# Reading an antibody interface on a DUF2384 protein

The surface this antibody Fv covers is made of helices, neighbouring loops and the chain's charged tail. It belongs to a DUF2384 domain-containing protein from Alphaproteobacteria.

Target sequence: MPHDPMPEDHASLAEPALRLFFKIATLWSMTEAEQFGALGISSQTTLQHWRTGRMYGFGEDQLQRVSYVLGIYKAINTLLPDPIRADQWIRRPNSAPLFRGRSAIDLIASGSLTDLAAVRHYLDAQLER

Starting antibody: VH: QVQLVQSGAEVKKPGASVKVSCKASGYTFDGYAMHWVRQAPGQRPEWMGWIGDDSGLTKYSQKFQDRVNLTRDTSASTVFMELINLRFEDTAIYYCIRLGDDGPWGQGTLVTVSS VL: EIVLTQSPLSLPVTLGQPASISCRSSQDLLDSDGNNYLNWFQQRPGQSPRRLIYKASNRDSGVPDRFSGSGSGTDFTLRISRVEAEDIGVYYCMQSLEFPFTFGQGTRLEIK

The two are predicted to dock like this:
């Protein structure tokens, strides 16, 4: 029997992390299409299974994406504790070079893990602590 | 090497306002924050507020919330600090600073409030 | 608001001897990312402050290695292994964990 290629601690982290993702999705009023892009999926059935805790199909890519979203949420709440200002910021067109007139949510939900990482790193630069 | 270059010293009367500029010298970057700190004679520095590269990202110290406004010139690497309703106790050197991996302070701008 | 308390407030030192400055925080400065958000600044007479140490123990670029920062949580120390004449000035700690960022009272370092 081959050794388990996925450590058990990754699996035990997945469900709590995804639960937090769905809480954030509600707070940010993310559409289903936006949730697809952020999670890197295209199946409504998969999304519904994950909402109910059925984790099949949830892999390392999804864990990394959720981790970036959680990190983005934490960074925004550090910078803008007011939820109204935070929500306005993530959907407002942004002329900074990373965004080129797009909003933060456009990148978060683009389907690109690279775009997720870029938003996370951009917010880290803003924190300058 | 980034340096922060501030506008020159100002003398103001009570009730007036002052606007201090801070330009990043050496390169222009979007995506970084600028903090403002003041230091009255003989006192510790006091943080006033912060502005990100996007004017929608601001935070002000509660003490200054009603009197300070931080803005950014989108065509340059320049940040402005405006303080209104000046009082004698606002006499201080005002600094812009960065706190990233390279954490420069501006040279400071002395604002003197005198009748 | 996080209060930083420095000690001593005045520190006379013999040239060439070590010096230590303490900074105590009213709250834990360790963030969930594993960093302690405590900074040290030096202000020489008539000059703007200069950052020496960030995140408790990281020396800023161009800062001599005789300066070191240590500590975690609520207790932090700046050490100078051999004080030189150019080290005269006031030293401040500053927390950058949460807004509003706050400074300690300062420690005036003097040569005996």

Every structure and binding outcome here is computed rather than measured. Numbering runs sequentially along each chain. Antibody residues are marked heavy-chain or light-chain, and unmarked residues belong to the target. Each mutant is made from, and compared with, the template: the best design so far.

## 1. Heavy-chain position 33, light-chain 97 and 101

Do heavy-chain p.Ala33Leu and light-chain p.Leu97Ser and p.Phe101Tyr weaken or strengthen the predicted grip? They weaken it.

In the template, heavy-chain Ala33 rests against Gln126 and Glu128, light-chain Leu97 hydrogen-bonds to Arg129 through its backbone, and light-chain Phe101 grazes Arg129. The mutant cannot be placed reliably. Leucine may crowd alanine's spot, but no mutation is isolated.

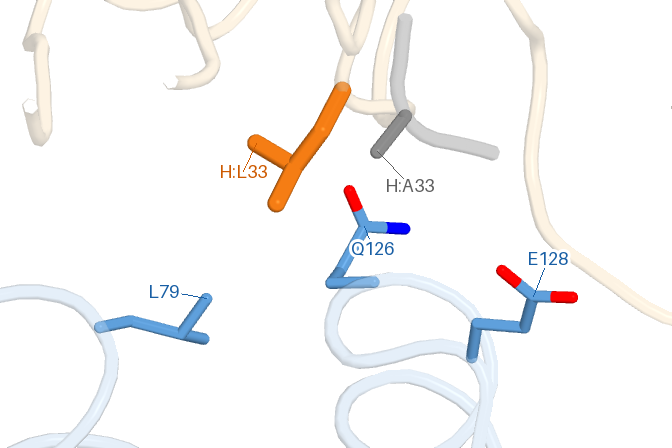
Heavy-chain p.Ala33Leu near Leu79, Gln126 and Glu128, with the old side chain gray, the new orange and target residues blue. The close-ups each come from a single predicted structure, whose polar contacts are dashed; the text goes by what most predictions agree on, which may be fewer bonds.

## 2. Heavy-chain position 53

What does heavy-chain p.Asp53Phe do to predicted affinity? It reduces it.

The aspartate lies against Tyr122 and hydrogen-bonds to it, while its backbone bonds to Gln126. Phenylalanine is bulkier and lacks the bonding oxygens, which may explain why no dependable pose emerges.

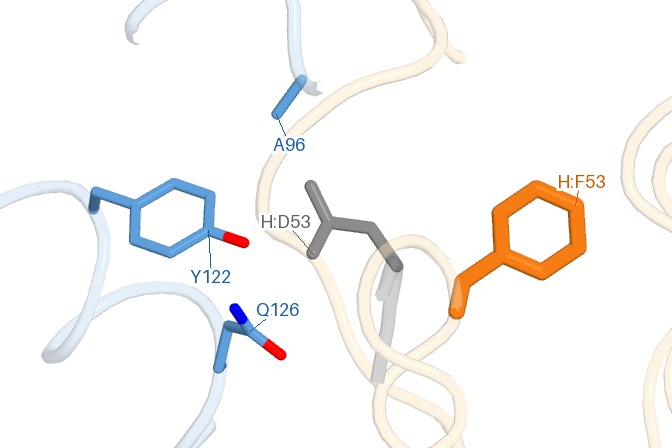
Heavy-chain p.Asp53Phe near Ala96, Tyr122 and Gln126.

## 3. Heavy-chain positions 33 and 57

Do heavy-chain p.Ala33Leu and p.Leu57Thr leave computed affinity intact? No, it drops.

Heavy-chain Leu57 nestles against Leu80, Trp89 and Gln126, a partly oily patch that shorter, more polar threonine would probably cover less well. Leucine again replaces the alanine beside Gln126 and Glu128. The pose is uncertain, and either mutation could be responsible.

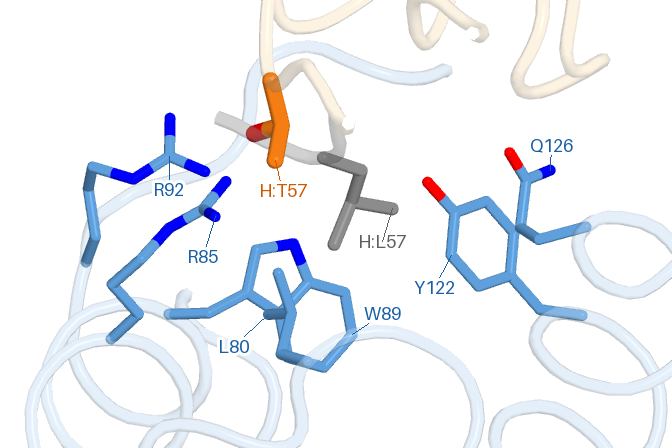
Heavy-chain p.Leu57Thr overlaid on the template's pose, near Leu80, Trp89 and Gln126.

## 4. Heavy-chain position 54

Does heavy-chain p.Asp54Asn make the antibody less effective at binding in the model? Yes, less effective.

The aspartate forms a salt bridge with Arg92 and a hydrogen bond with Asn94. Asparagine keeps the shape without the charge, and its binding position is unresolved. The lost bridge may matter in this template.

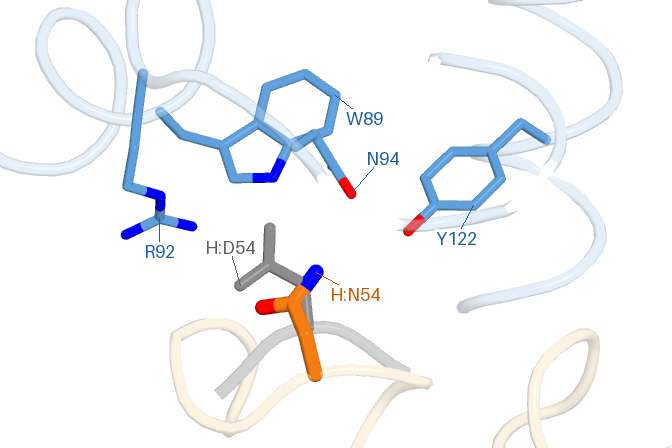
Heavy-chain p.Asp54Asn near Trp89, Arg92, Asn94 and Tyr122.

## 5. Heavy-chain position 59

Would the heavy-chain p.Lys59Ser mutant be expected to bind better or worse than the template? Far better, and it becomes the template.

Lysine only brushes Pro81, whereas serine hydrogen-bonds to the backbone of Leu79. Heavy-chain Asp54 also switches its hydrogen bond from Asn94 to Ser95. The gain could come from serine's bond or from removing a long, positive side chain near Arg85.

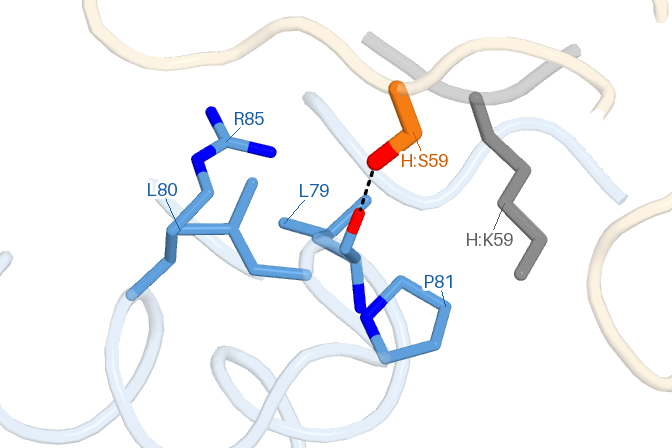
Heavy-chain p.Lys59Ser near Leu79, Leu80, Pro81 and Arg85.

## 6. Heavy-chain positions 54 and 98

Do heavy-chain p.Asp54Gly and p.Arg98Lys loosen or tighten the modelled grip? They tighten it, and both enter the template.

Lysine preserves arginine's packing and salt bridge with Glu128. Glycine gives up aspartate's packing on Asn94 and bonds to Ser95, while heavy-chain Asp53 trades packing on Tyr122 for a backbone bond to it. Glycine's flexibility may let this CDR-H2 loop settle, though neither mutation is tested alone.

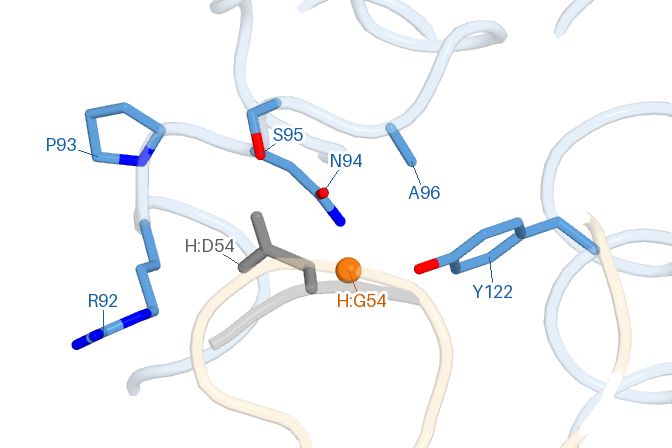
Heavy-chain p.Asp54Gly near Arg92, Asn94, Ser95 and Tyr122.

## 7. Light-chain positions 37 and 99

How do light-chain p.Tyr37Ser and p.Phe99Leu affect predicted affinity? They reduce it sharply.

Tyrosine's ring lies against Arg129, but serine makes no lasting contact. Leucine retains phenylalanine's packing on Leu79 and Pro81. Elsewhere, a bond to Gln126 appears, but some Glu128 contacts and the light-chain Asp31 bridge to Lys74 vanish. The missing tyrosine is the likelier cause, though unproven.

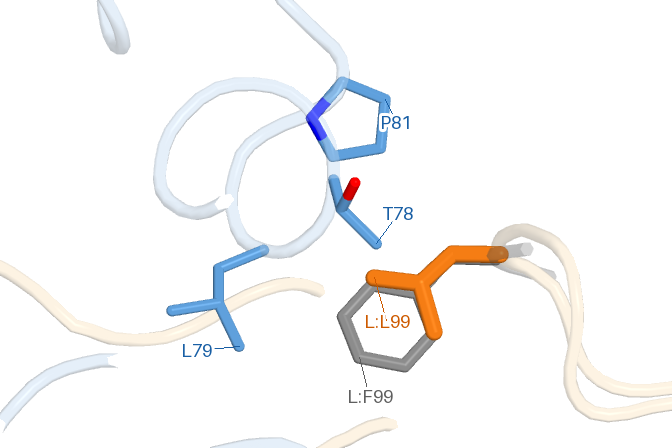
Light-chain p.Phe99Leu near Thr78, Leu79 and Pro81.

## 8. Heavy-chain position 54

Does computed affinity survive heavy-chain p.Gly54Gln intact? No, it falls steeply.

Glycine lightly touches Asn94, Ala96 and Tyr122. With glutamine, no trustworthy pose is found. The loop may lack room for so long a side chain, or may favor a bend that glycine makes easily.

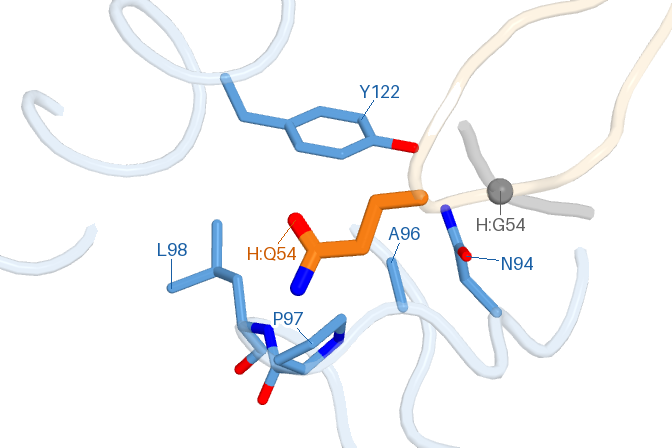
Heavy-chain p.Gly54Gln overlaid on the template's pose, near Asn94, Ala96 and Tyr122.

## 9. Heavy-chain positions 31, 32 and 100

Do heavy-chain p.Gly31Asp, p.Tyr32His and p.Gly100Leu render predicted binding less effective? Yes, much less.

All three original residues skim Glu128. In the mutant, leucine packs against it, histidine has no stable partner, and aspartate grazes Lys74 instead. The antibody sits in a different pose, perhaps because side chains replacing the glycines crowd the target's tail.

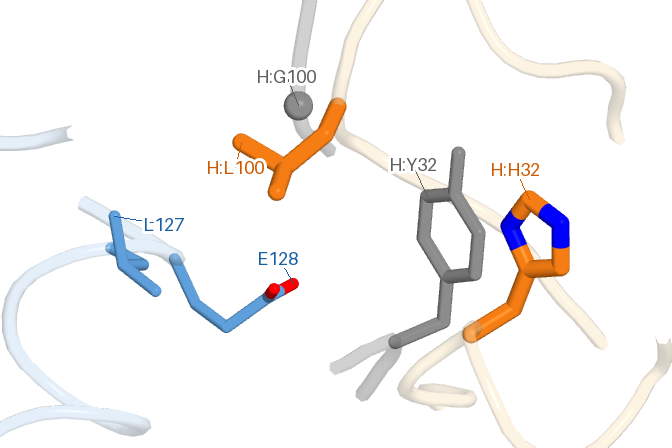
Heavy-chain p.Gly100Leu and p.Tyr32His near Leu127 and Glu128, with the template overlaid on the mutant's pose.

## 10. Heavy-chain positions 58, 59 and 101

Would a mutant with heavy-chain p.Thr58Ile, p.Ser59Gly and p.Asp101Lys be predicted to bind better or worse? Better, and all three join the template.

Isoleucine keeps threonine's backbone bond to Arg85. Glycine loses serine's bond to Leu79, suggesting that shedding the original lysine matters more than that bond. At heavy-chain position 101, an aspartate without steady contacts becomes a lysine just reaching Glu128, plausibly a better charge match.

Heavy-chain Tyr32 now packs on Glu128 as other contacts there fade, and backbone bonds form to Gln126 and Arg129. Credit cannot be divided among the mutations.

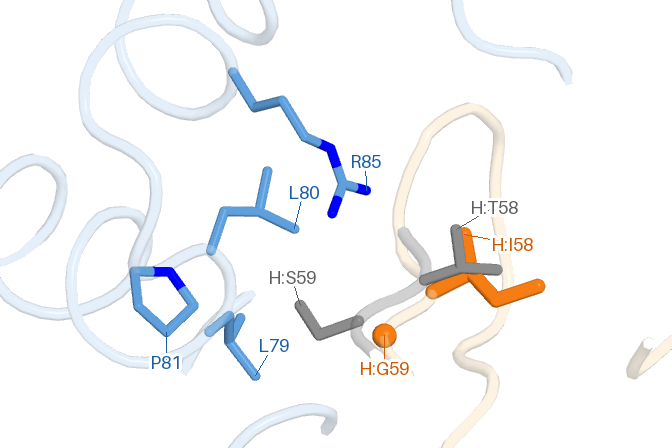
Heavy-chain p.Thr58Ile and p.Ser59Gly near Leu79, Pro81 and Arg85.

## 11. Light-chain position 97

Does light-chain p.Leu97Ile weaken or strengthen the computed grip? Neither: it is essentially unchanged, and the template stays.

Both residues bond to Arg129 through the backbone, which probably explains why a similar side chain serves equally well.

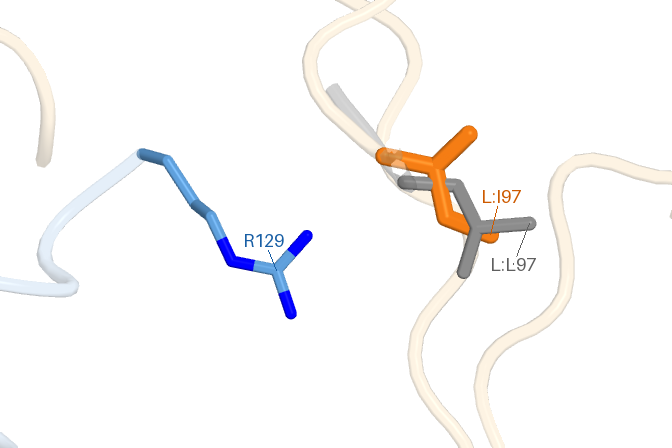
Light-chain p.Leu97Ile beside Arg129.

## 12. Light-chain position 99

What does light-chain p.Phe99Ser do to modelled affinity? It lowers it.

Phenylalanine covers Leu79 and Pro81, while serine scarcely reaches Pro81. This lone mutation suggests that burying these nonpolar residues is worthwhile, a job for which serine is too small and polar.

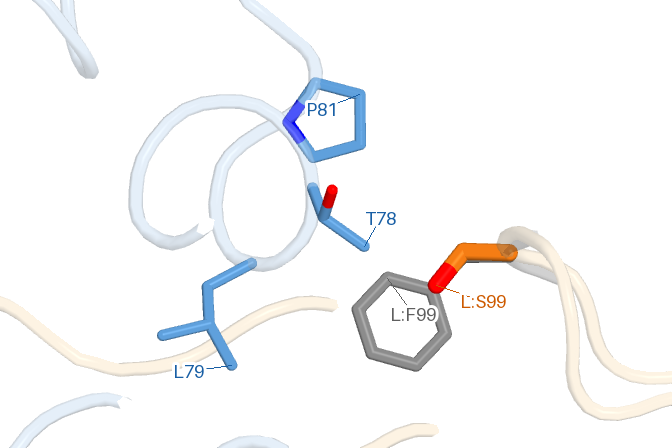
Light-chain p.Phe99Ser near Thr78, Leu79 and Pro81.

## 13. Heavy-chain positions 52 and 55, light-chain 99

Do heavy-chain p.Gly52Leu and p.Ser55Thr, with light-chain p.Phe99Trp, leave predicted affinity intact? No, it drops heavily.

Heavy-chain Gly52 sits just beside Gln126, heavy-chain Ser55 hydrogen-bonds with Trp89, Pro93, Asn94 and Ser95, and light-chain Phe99 covers Leu79 and Pro81. Every replacement adds bulk, so crowding could explain why the mutant has no reliable placement.

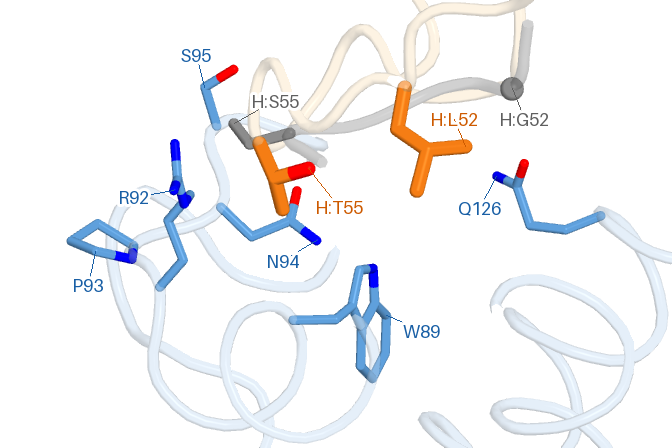
Heavy-chain p.Ser55Thr and p.Gly52Leu near Trp89, Asn94, Ser95 and Gln126.

## 14. Heavy-chain positions 53, 54 and 57

Do heavy-chain p.Asp53Arg, p.Gly54Asp and p.Leu57Ile make the modelled antibody a less effective binder? Yes, markedly so.

Arginine bridges to Glu128 but lacks aspartate's backbone bond to Tyr122. The new aspartate bonds to Trp89, Asn94 and Tyr122, and isoleucine leaves Tyr122 while reaching Leu79 and Leu80. However, the pose shifts, and heavy-chain Gly31 and Tyr32 lose their contacts with Ala125, Gln126 and Glu128. The new contacts apparently do not compensate.

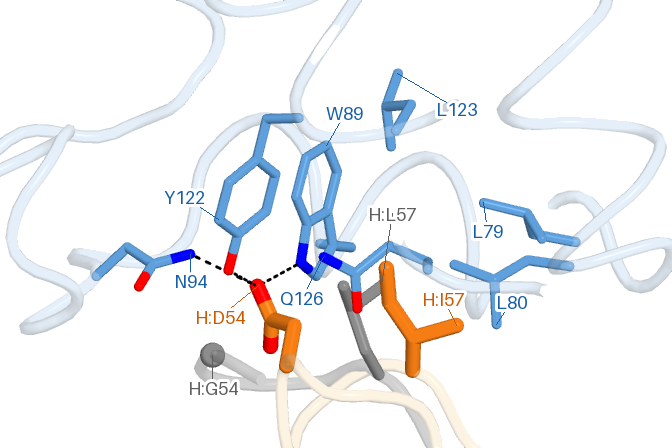
Heavy-chain p.Leu57Ile and p.Gly54Asp near Leu79, Leu80, Trp89, Asn94 and Tyr122.

## 15. Heavy-chain positions 33 and 55, light-chain 99

Would heavy-chain p.Ala33Gly and p.Ser55Asp, with light-chain p.Phe99Lys, give better or worse predicted binding than the template? Worse.

Glycine loses alanine's packing on Gln126. Aspartate keeps most of serine's bonds, except that to Pro93. Lysine only skims Thr78 and Leu79, giving up phenylalanine's nonpolar cover. The bond from heavy-chain Gly56 to Arg85 also disappears, so several losses may add up.

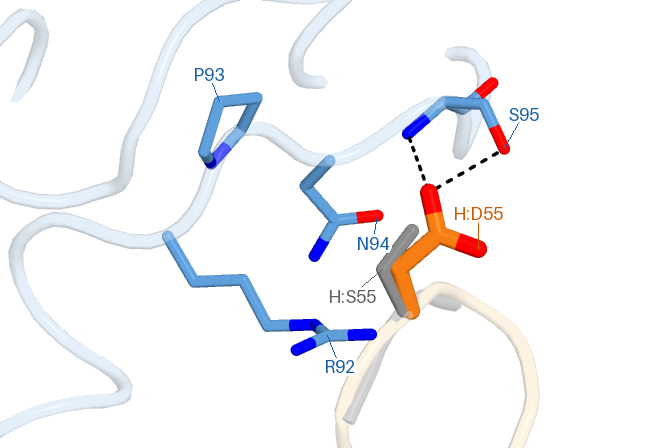
Heavy-chain p.Ser55Asp near Arg92, Pro93, Asn94 and Ser95.

## 16. Heavy-chain position 52

Does heavy-chain p.Gly52Ser loosen or tighten the predicted grip? It loosens it greatly.

Glycine grazes Gln126, and serine adds only a faint touch on Tyr122. Its heavy-chain neighbours change more: Asp53 bonds differently to Tyr122, Leu57 reaches Leu80, Ser55 stops packing on Asn94, and Gly56 loses its bond to Arg85. Even a small side chain seems to disturb this loop.

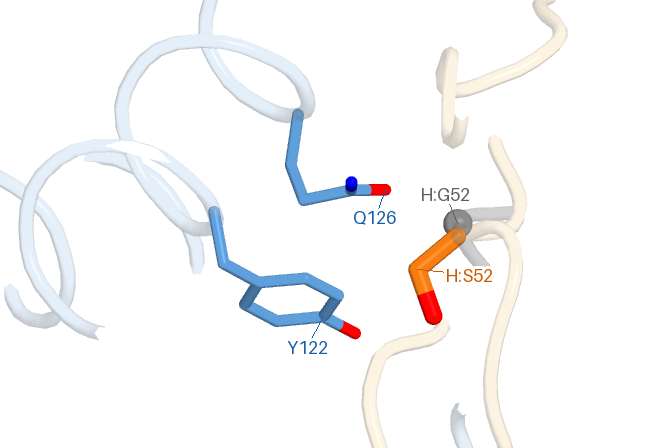
Heavy-chain p.Gly52Ser near Tyr122 and Gln126.

## 17. Heavy-chain positions 57 and 100, light-chain 99

What do heavy-chain p.Leu57Phe and p.Gly100Tyr, with light-chain p.Phe99Leu, do to computed affinity? They reduce it substantially.

The new phenylalanine extends leucine's packing to Leu79, Leu80 and Leu123, while tyrosine, like glycine, hardly meets Glu128. Light-chain Leu99 loses hold of Leu79 and Pro81, and heavy-chain Ser55 loses contacts with Asn94 and Ser95. Extra bulk may displace useful neighbours, though no single cause is established.

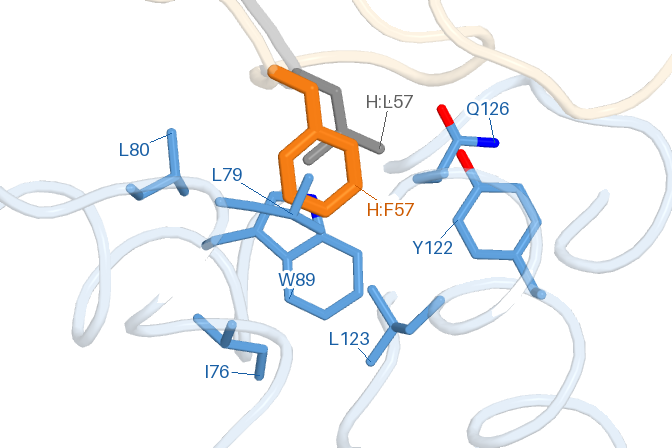
Heavy-chain p.Leu57Phe near Leu79, Leu80, Trp89, Tyr122 and Leu123.

## What this target asks of a binder

The best design is mutant 10, predicted to bind far better than the start, with a confidently modelled interface. It carries heavy-chain p.Asp54Gly, p.Thr58Ile, p.Lys59Gly, p.Arg98Lys and p.Asp101Lys.

Final antibody: VH: QVQLVQSGAEVKKPGASVKVSCKASGYTFDGYAMHWVRQAPGQRPEWMGWIGDGSGLIGYSQKFQDRVNLTRDTSASTVFMELINLRFEDTAIYYCIKLGKDGPWGQGTLVTVSS VL: EIVLTQSPLSLPVTLGQPASISCRSSQDLLDSDGNNYLNWFQQRPGQSPRRLIYKASNRDSGVPDRFSGSGSGTDFTLRISRVEAEDIGVYYCMQSLEFPFTFGQGTRLEIK

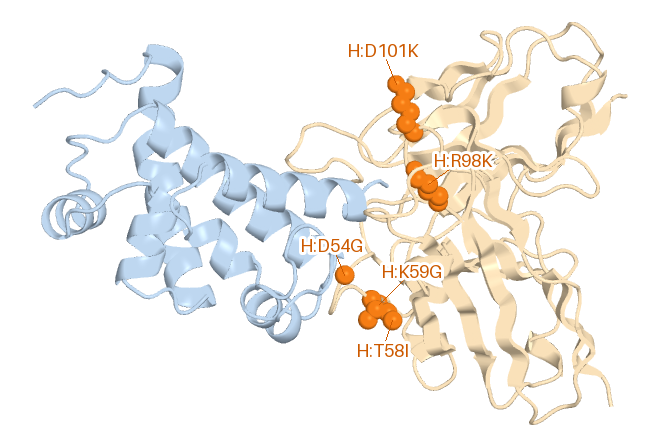
The final complex, with the target pale blue, the antibody pale orange and side chains differing from the start as orange spheres.

The predictions favor a compact CDR-H2: glycine at heavy-chain 52 and probably 54, and a small residue at 59. Heavy-chain Asp53, Ser55, Gly56 and Ile58 supply hydrogen bonds, largely through the backbone, to Tyr122, Gln126, Trp89, the Pro93–Ser95 loop and Arg85.

They also favor nonpolar cover, with light-chain Phe99 over Leu79 and Pro81. Heavy-chain Trp50 (untested) rests on Leu79, Leu57 on Trp89 and Tyr122, and Ala33 on Gln126.

Around the tail, the preferred model matches charges: heavy-chain Lys98 pairs with Glu128, and the untested light-chain Asp31 with Lys74 and Arg129. Heavy-chain Tyr32 and light-chain Tyr37 add aromatic packing, while light-chain 97 accepts leucine or isoleucine.

The predictions argue against even serine at heavy-chain 52, phenylalanine at 53, asparagine or glutamine at 54, lysine at 59, and serine at light-chain 99. Bulk at heavy-chain 33 or 100 is also suspect, though tested only in combination. Above all, they disfavor adding contacts at the expense of the loops' existing fit.